Side-chain substitutions in a minibinder for an archaeal exosome subunit

The target is an exosome subunit from Euryarchaeota, possibly a single domain of it.

Target sequence: MFHSVELRAYCHATEEETRVEGAMRCLSPWGVLQMKRSEGHYGNPIVLITCHLEDSGEIAKFWRRLKEAGAIPEIVETLQERVDDEGVLHLRFDKQKAFAGSIDLARVDDVVAVQAKVAAYPAKKSNAVKVALRYLQEV

Starting minibinder: SKFKAVKKLLKAIDKLSSNGGEPNYVLTIRDSKGNTILKAYYPPDIESEEELKEITEDVLEKAQKKYGEDVSVEIEKIN

All structures and binding outcomes here are computer predictions, not measurements.

Q: What does K39M do to the starting design?

A: Predicted binding is sharply reduced. K39, on the binder's second strand, packs against the target's E21 and forms a salt bridge with it, while its backbone hydrogen-bonds to the target's L33. Methionine is similarly long but uncharged, and the design has no reliable binding pose, which suggests that the charge matters.

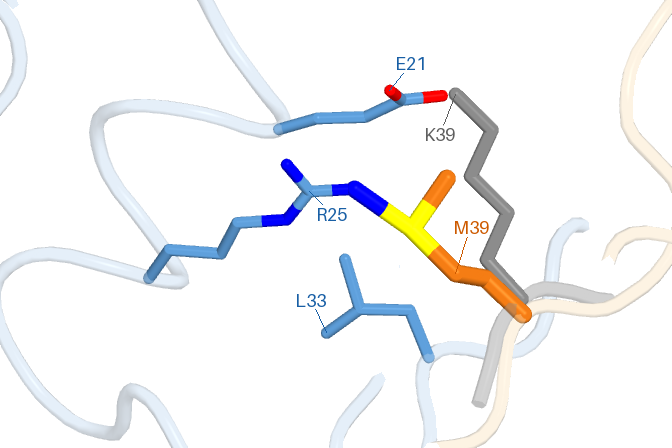
K39M near target residues E21, R25 and L33, with the old side chain gray, the new one orange and the target's residues blue. The close-ups each come from a single predicted structure, whose polar contacts are dashed; the discussion ignores those that don't recur across predictions.

Q: How about K39W/P43W?

A: This is a large predicted loss, with no dependable pose. Tryptophan at 39 cannot form the salt bridge, and the other tryptophan replaces a loop proline that rests against the target's W30. The lost charge could be enough, but the two effects cannot be separated.

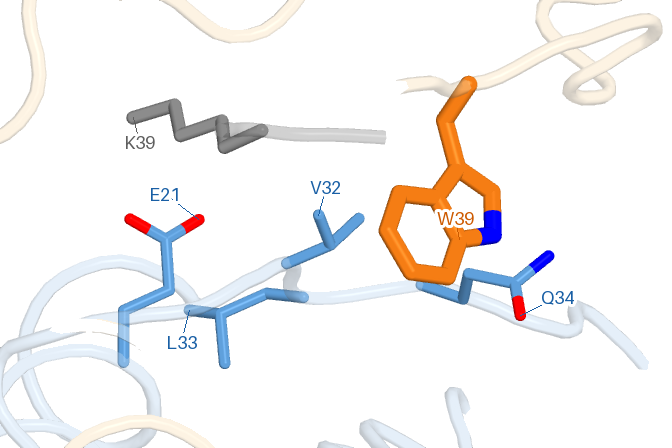
K39W, laid onto the earlier pose, with target residues E21, V32, L33 and Q34.

Q: What happens with F3K/Y67F?

A: Predicted binding is essentially unchanged. Positions 3 and 67, in the binder's first and second helices, have no lasting contact with the target before or after. A backbone hydrogen bond appears between binder G21 and target W30 without evident benefit, and the starting design remains the parent sequence.

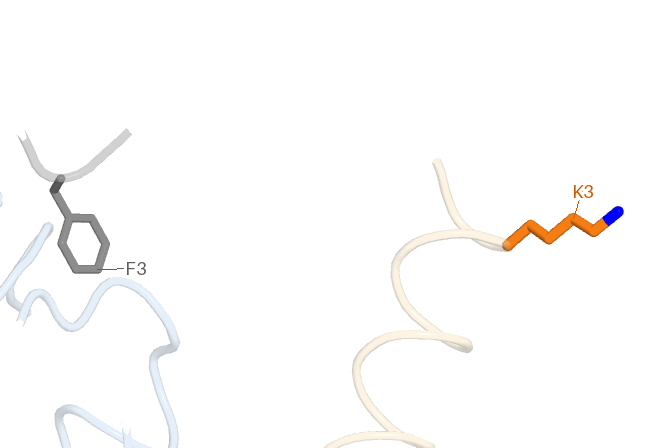
F3K, with the old binder laid onto the new pose and no target residue close enough to draw.

Q: How does K39Y/Y41F fare?

A: It is a far poorer predicted binder, and its placement is uncertain. In the parent sequence, Y41 on the second strand lies against the target's R25 and L33 and shares a backbone hydrogen bond with target G31. Phenylalanine keeps the ring and drops only the hydroxyl, so I suspect the loss of K39 more, though this pair cannot establish that.

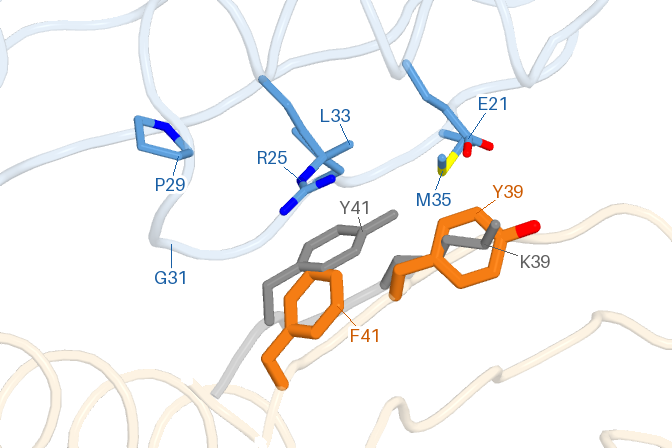
K39Y/Y41F, laid onto the earlier pose, with target residues including E21, R25, G31 and L33.

Q: And V6K/K39Y?

A: The pair is predicted to impair binding severely, leaving no convincing pose. V6, in the first helix, only grazes the target's V32. The new lysine evidently does not make up for the one removed, and the missing salt bridge to E21 is again a likely cause.

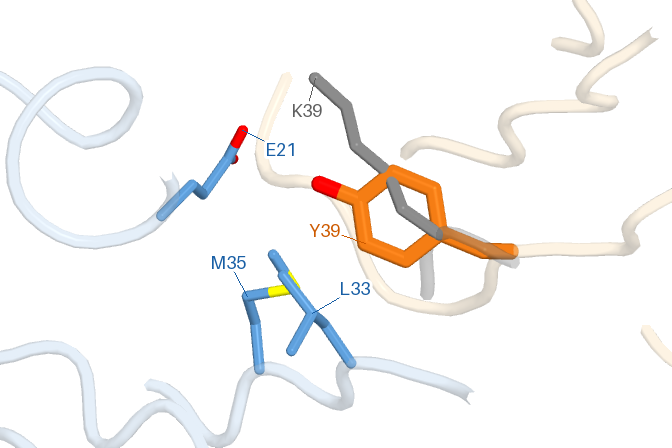
K39Y, laid onto the earlier pose, with target residues E21, L33 and M35.

Q: What is the effect of F3Y/Y67E?

A: Predicted binding stays about level. Neither helix position engages the target with its old or new side chain, which probably explains why even swapping an aromatic ring for an acid is tolerated.

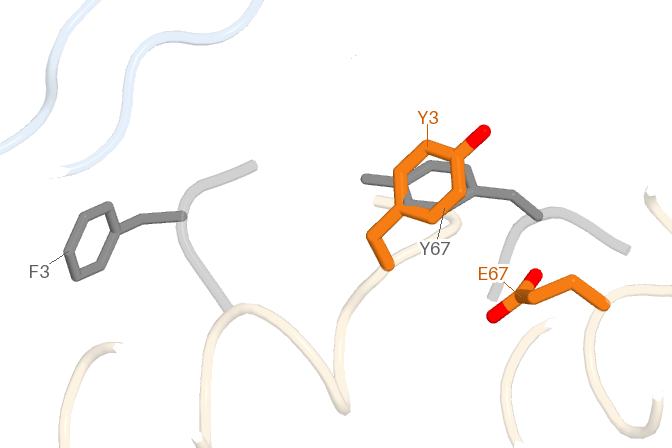
F3Y/Y67E, with the old binder laid onto the new pose and no target residue in range.

Q: What about F3K/L38A?

A: There is no clear predicted gain or loss. Position 3 still stays clear of the target, but L38, on the second strand, normally nestles against the target's V32 and Q34. Alanine only brushes the stretch from V32 to M35. Binder L10 also loses its packing on V32, while the G21 hydrogen bond to target W30 reappears. Leucine's bulk seems dispensable, at least in this combination.

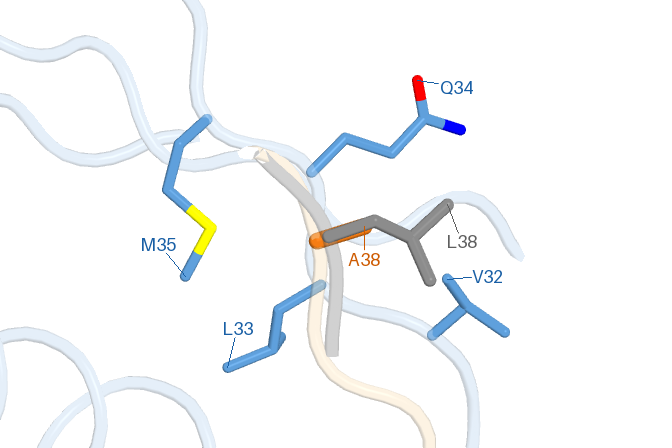
L38A beside target residues V32, L33, Q34 and M35.

Q: What does P23E do?

A: Predicted binding is about the same, although the binder shifts on the target. The loop residue P23 sits against the target's W30, a natural pairing of proline with an aromatic ring. Glutamate makes no stable contact, so that pairing appears optional. The parent sequence stays as it is.

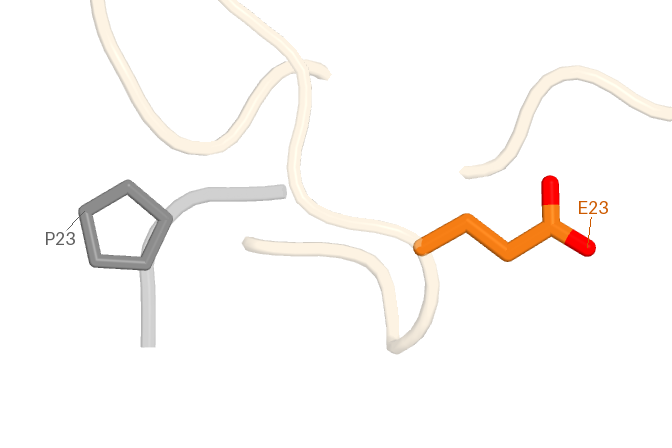
P23E, with the old binder laid onto the new pose and no target residue near enough to show.

Q: How does Y41D compare with the parent sequence?

A: It brings a large predicted loss, and no trustworthy pose emerges. Aspartate might seem a good partner for the target's R25, but it is short and cannot replace the broad surface that tyrosine lays over R25 and the hydrophobic L33. That packing probably matters more than an opposite charge.

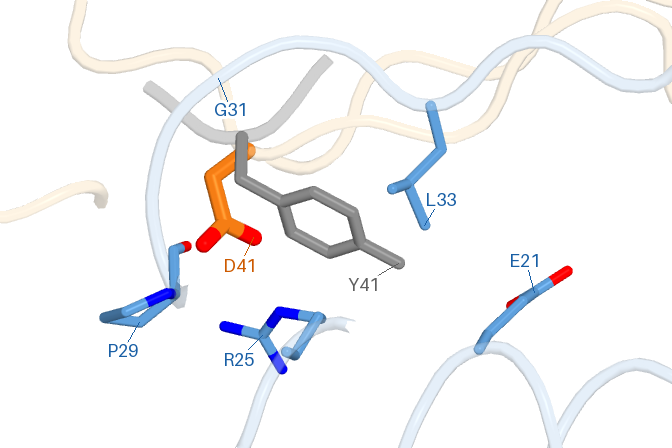
Y41D, laid onto the earlier pose, with target residues including R25, G31 and L33.

Q: What happens with K39V?

A: Predicted binding falls steeply, and the design finds no settled pose. Valine generally suits strands, but it has neither the reach nor the charge to pair with the target's E21. As with methionine, a hydrophobic side chain seems no replacement for the salt bridge.

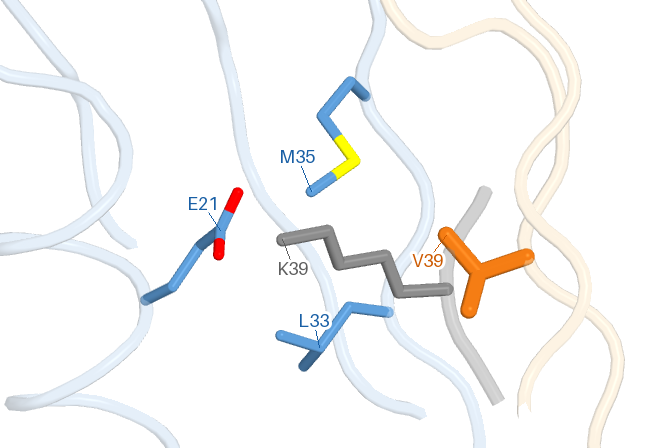
K39V, laid onto the earlier pose, with target residues E21, L33 and M35.

Q: And L38Y/K39N?

A: This design is a much poorer predicted binder, with no reliable placement. Asparagine is polar but short and neutral, so the salt bridge is impossible, and tyrosine adds bulk where leucine met the target's V32 and Q34. Either could be responsible.

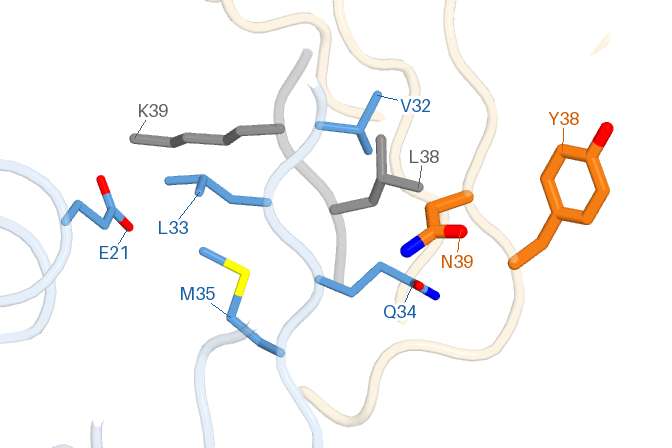
L38Y/K39N, laid onto the earlier pose, with target residues including E21, V32 and Q34.

Q: What does L38Y do by itself?

A: Predicted binding is greatly reduced, and the pose is uncertain even with K39 intact. Since alanine was tolerated here, size is the likely problem: a ring crowded against the target's V32 and Q34 could keep the binder's strand from pairing with the target's.

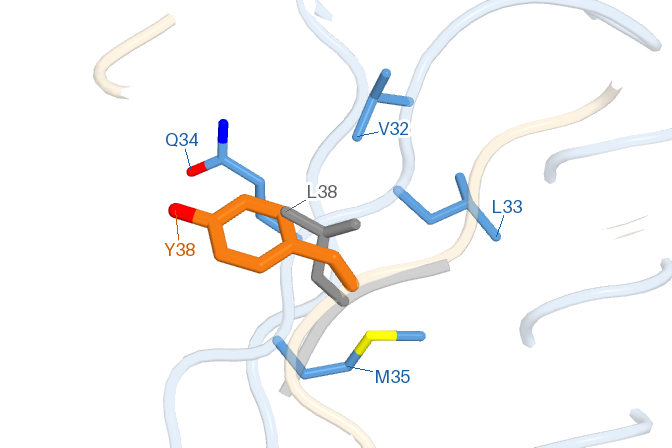
L38Y beside target residues V32, L33, Q34 and M35.

Q: How does T36S fare?

A: Predicted binding is improved. T36, in the loop leading into the second strand, packs on the target's M35 and has a backbone hydrogen bond with target R37. Serine keeps the bond but gives up the packing. Meanwhile binder K39 gains contact with M35 and binder P23 with target P29, while L10 leaves V32. Removing a methyl group may let the binder settle a little differently. T36S joins the parent sequence.

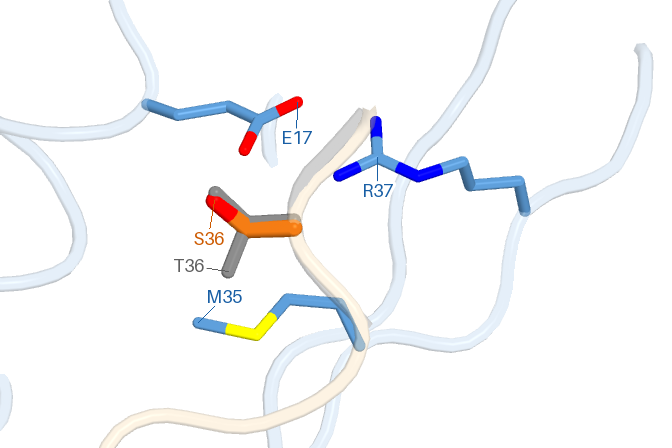
T36S with target residues E17, M35 and R37.

Q: What about K39R/Y41R?

A: Against the updated parent sequence, this is a heavy predicted loss without a credible pose. Arginine at 39 keeps the positive charge, but may fit differently against the target's E21 and M35. Arginine at 41 removes the aromatic ring and brings a like charge toward the target's R25. That could explain the result, so arginine at 39 cannot be judged separately.

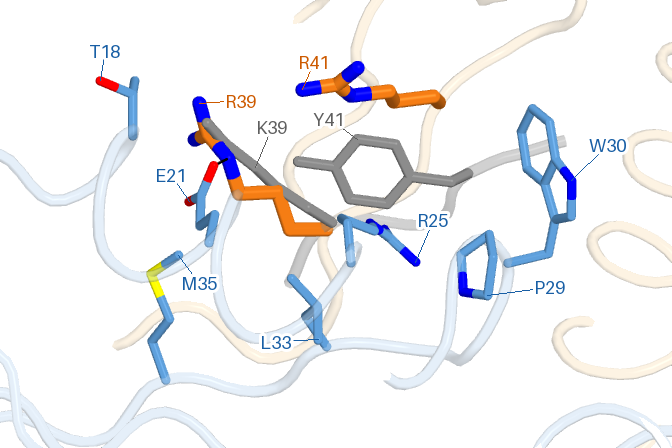
K39R/Y41R with target residues including E21, R25, L33 and M35.

Q: What is the effect of V6T/E61K?

A: The pair gives a predicted gain. Neither position, in the binder's first and second helices respectively, holds a contact with the target before or after. An unfavorable close approach between binder D14 and target E58, both negative, disappears. That may help, but neither substitution can be credited alone. Both are carried forward.

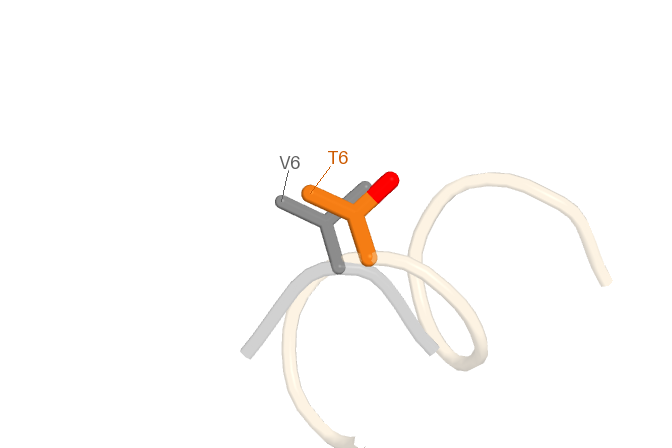
V6T, with no target residue close enough to draw.

Q: How does Y25Q/I37L compare?

A: It is predicted to improve binding, and both substitutions are kept. Position 25, on the first strand, stays out of regular contact with the target. Position 37, on the second, has the same backbone hydrogen bond to the target's M35 with either side chain. The contacts do not explain the gain.

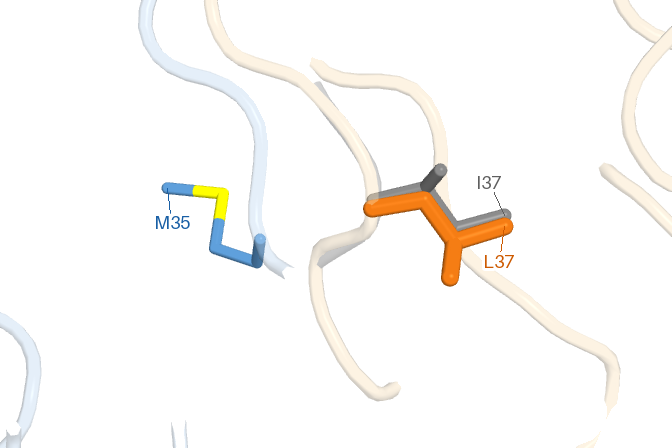
I37L beside target residue M35.

The best design overall carries V6T/Y25Q/T36S/I37L/E61K. It is a far better predicted binder than the starting design, with a confidently modelled interface.

Final sequence: SKFKATKKLLKAIDKLSSNGGEPNQVLTIRDSKGNSLLKAYYPPDIESEEELKEITEDVLKKAQKKYGEDVSVEIEKIN

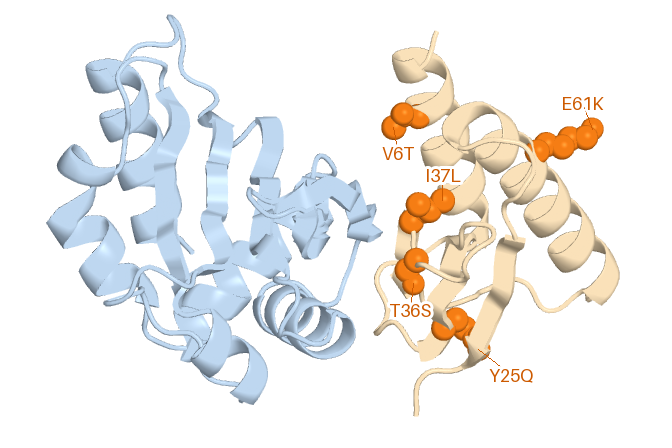
The final complex, with the target pale blue, the binder pale orange and the side chains that differ from the start shown as orange spheres.

So what does this target want? The predictions favor a binder strand paired with the target's, with backbone hydrogen bonds from binder positions 39, 37 and 36 to target L33, M35 and R37. They favor lysine at 39, reaching the target's E21, and tyrosine at 41, covering R25 and L33. Position 38 suits leucine against V32 and Q34, and appears to accept alanine. Serine is preferred to threonine at 36.

Around this core, the final model has binder L10 back on target V32, P23 on P29 and W30, N35 on R37, and a backbone hydrogen bond between binder G20 and the target's K61. Binder positions 3 and 67 tolerate the changes tried. The predictions argue against an uncharged residue at 39, a bulky ring at 38, and trading the ring at 41 for aspartate or, less certainly, arginine.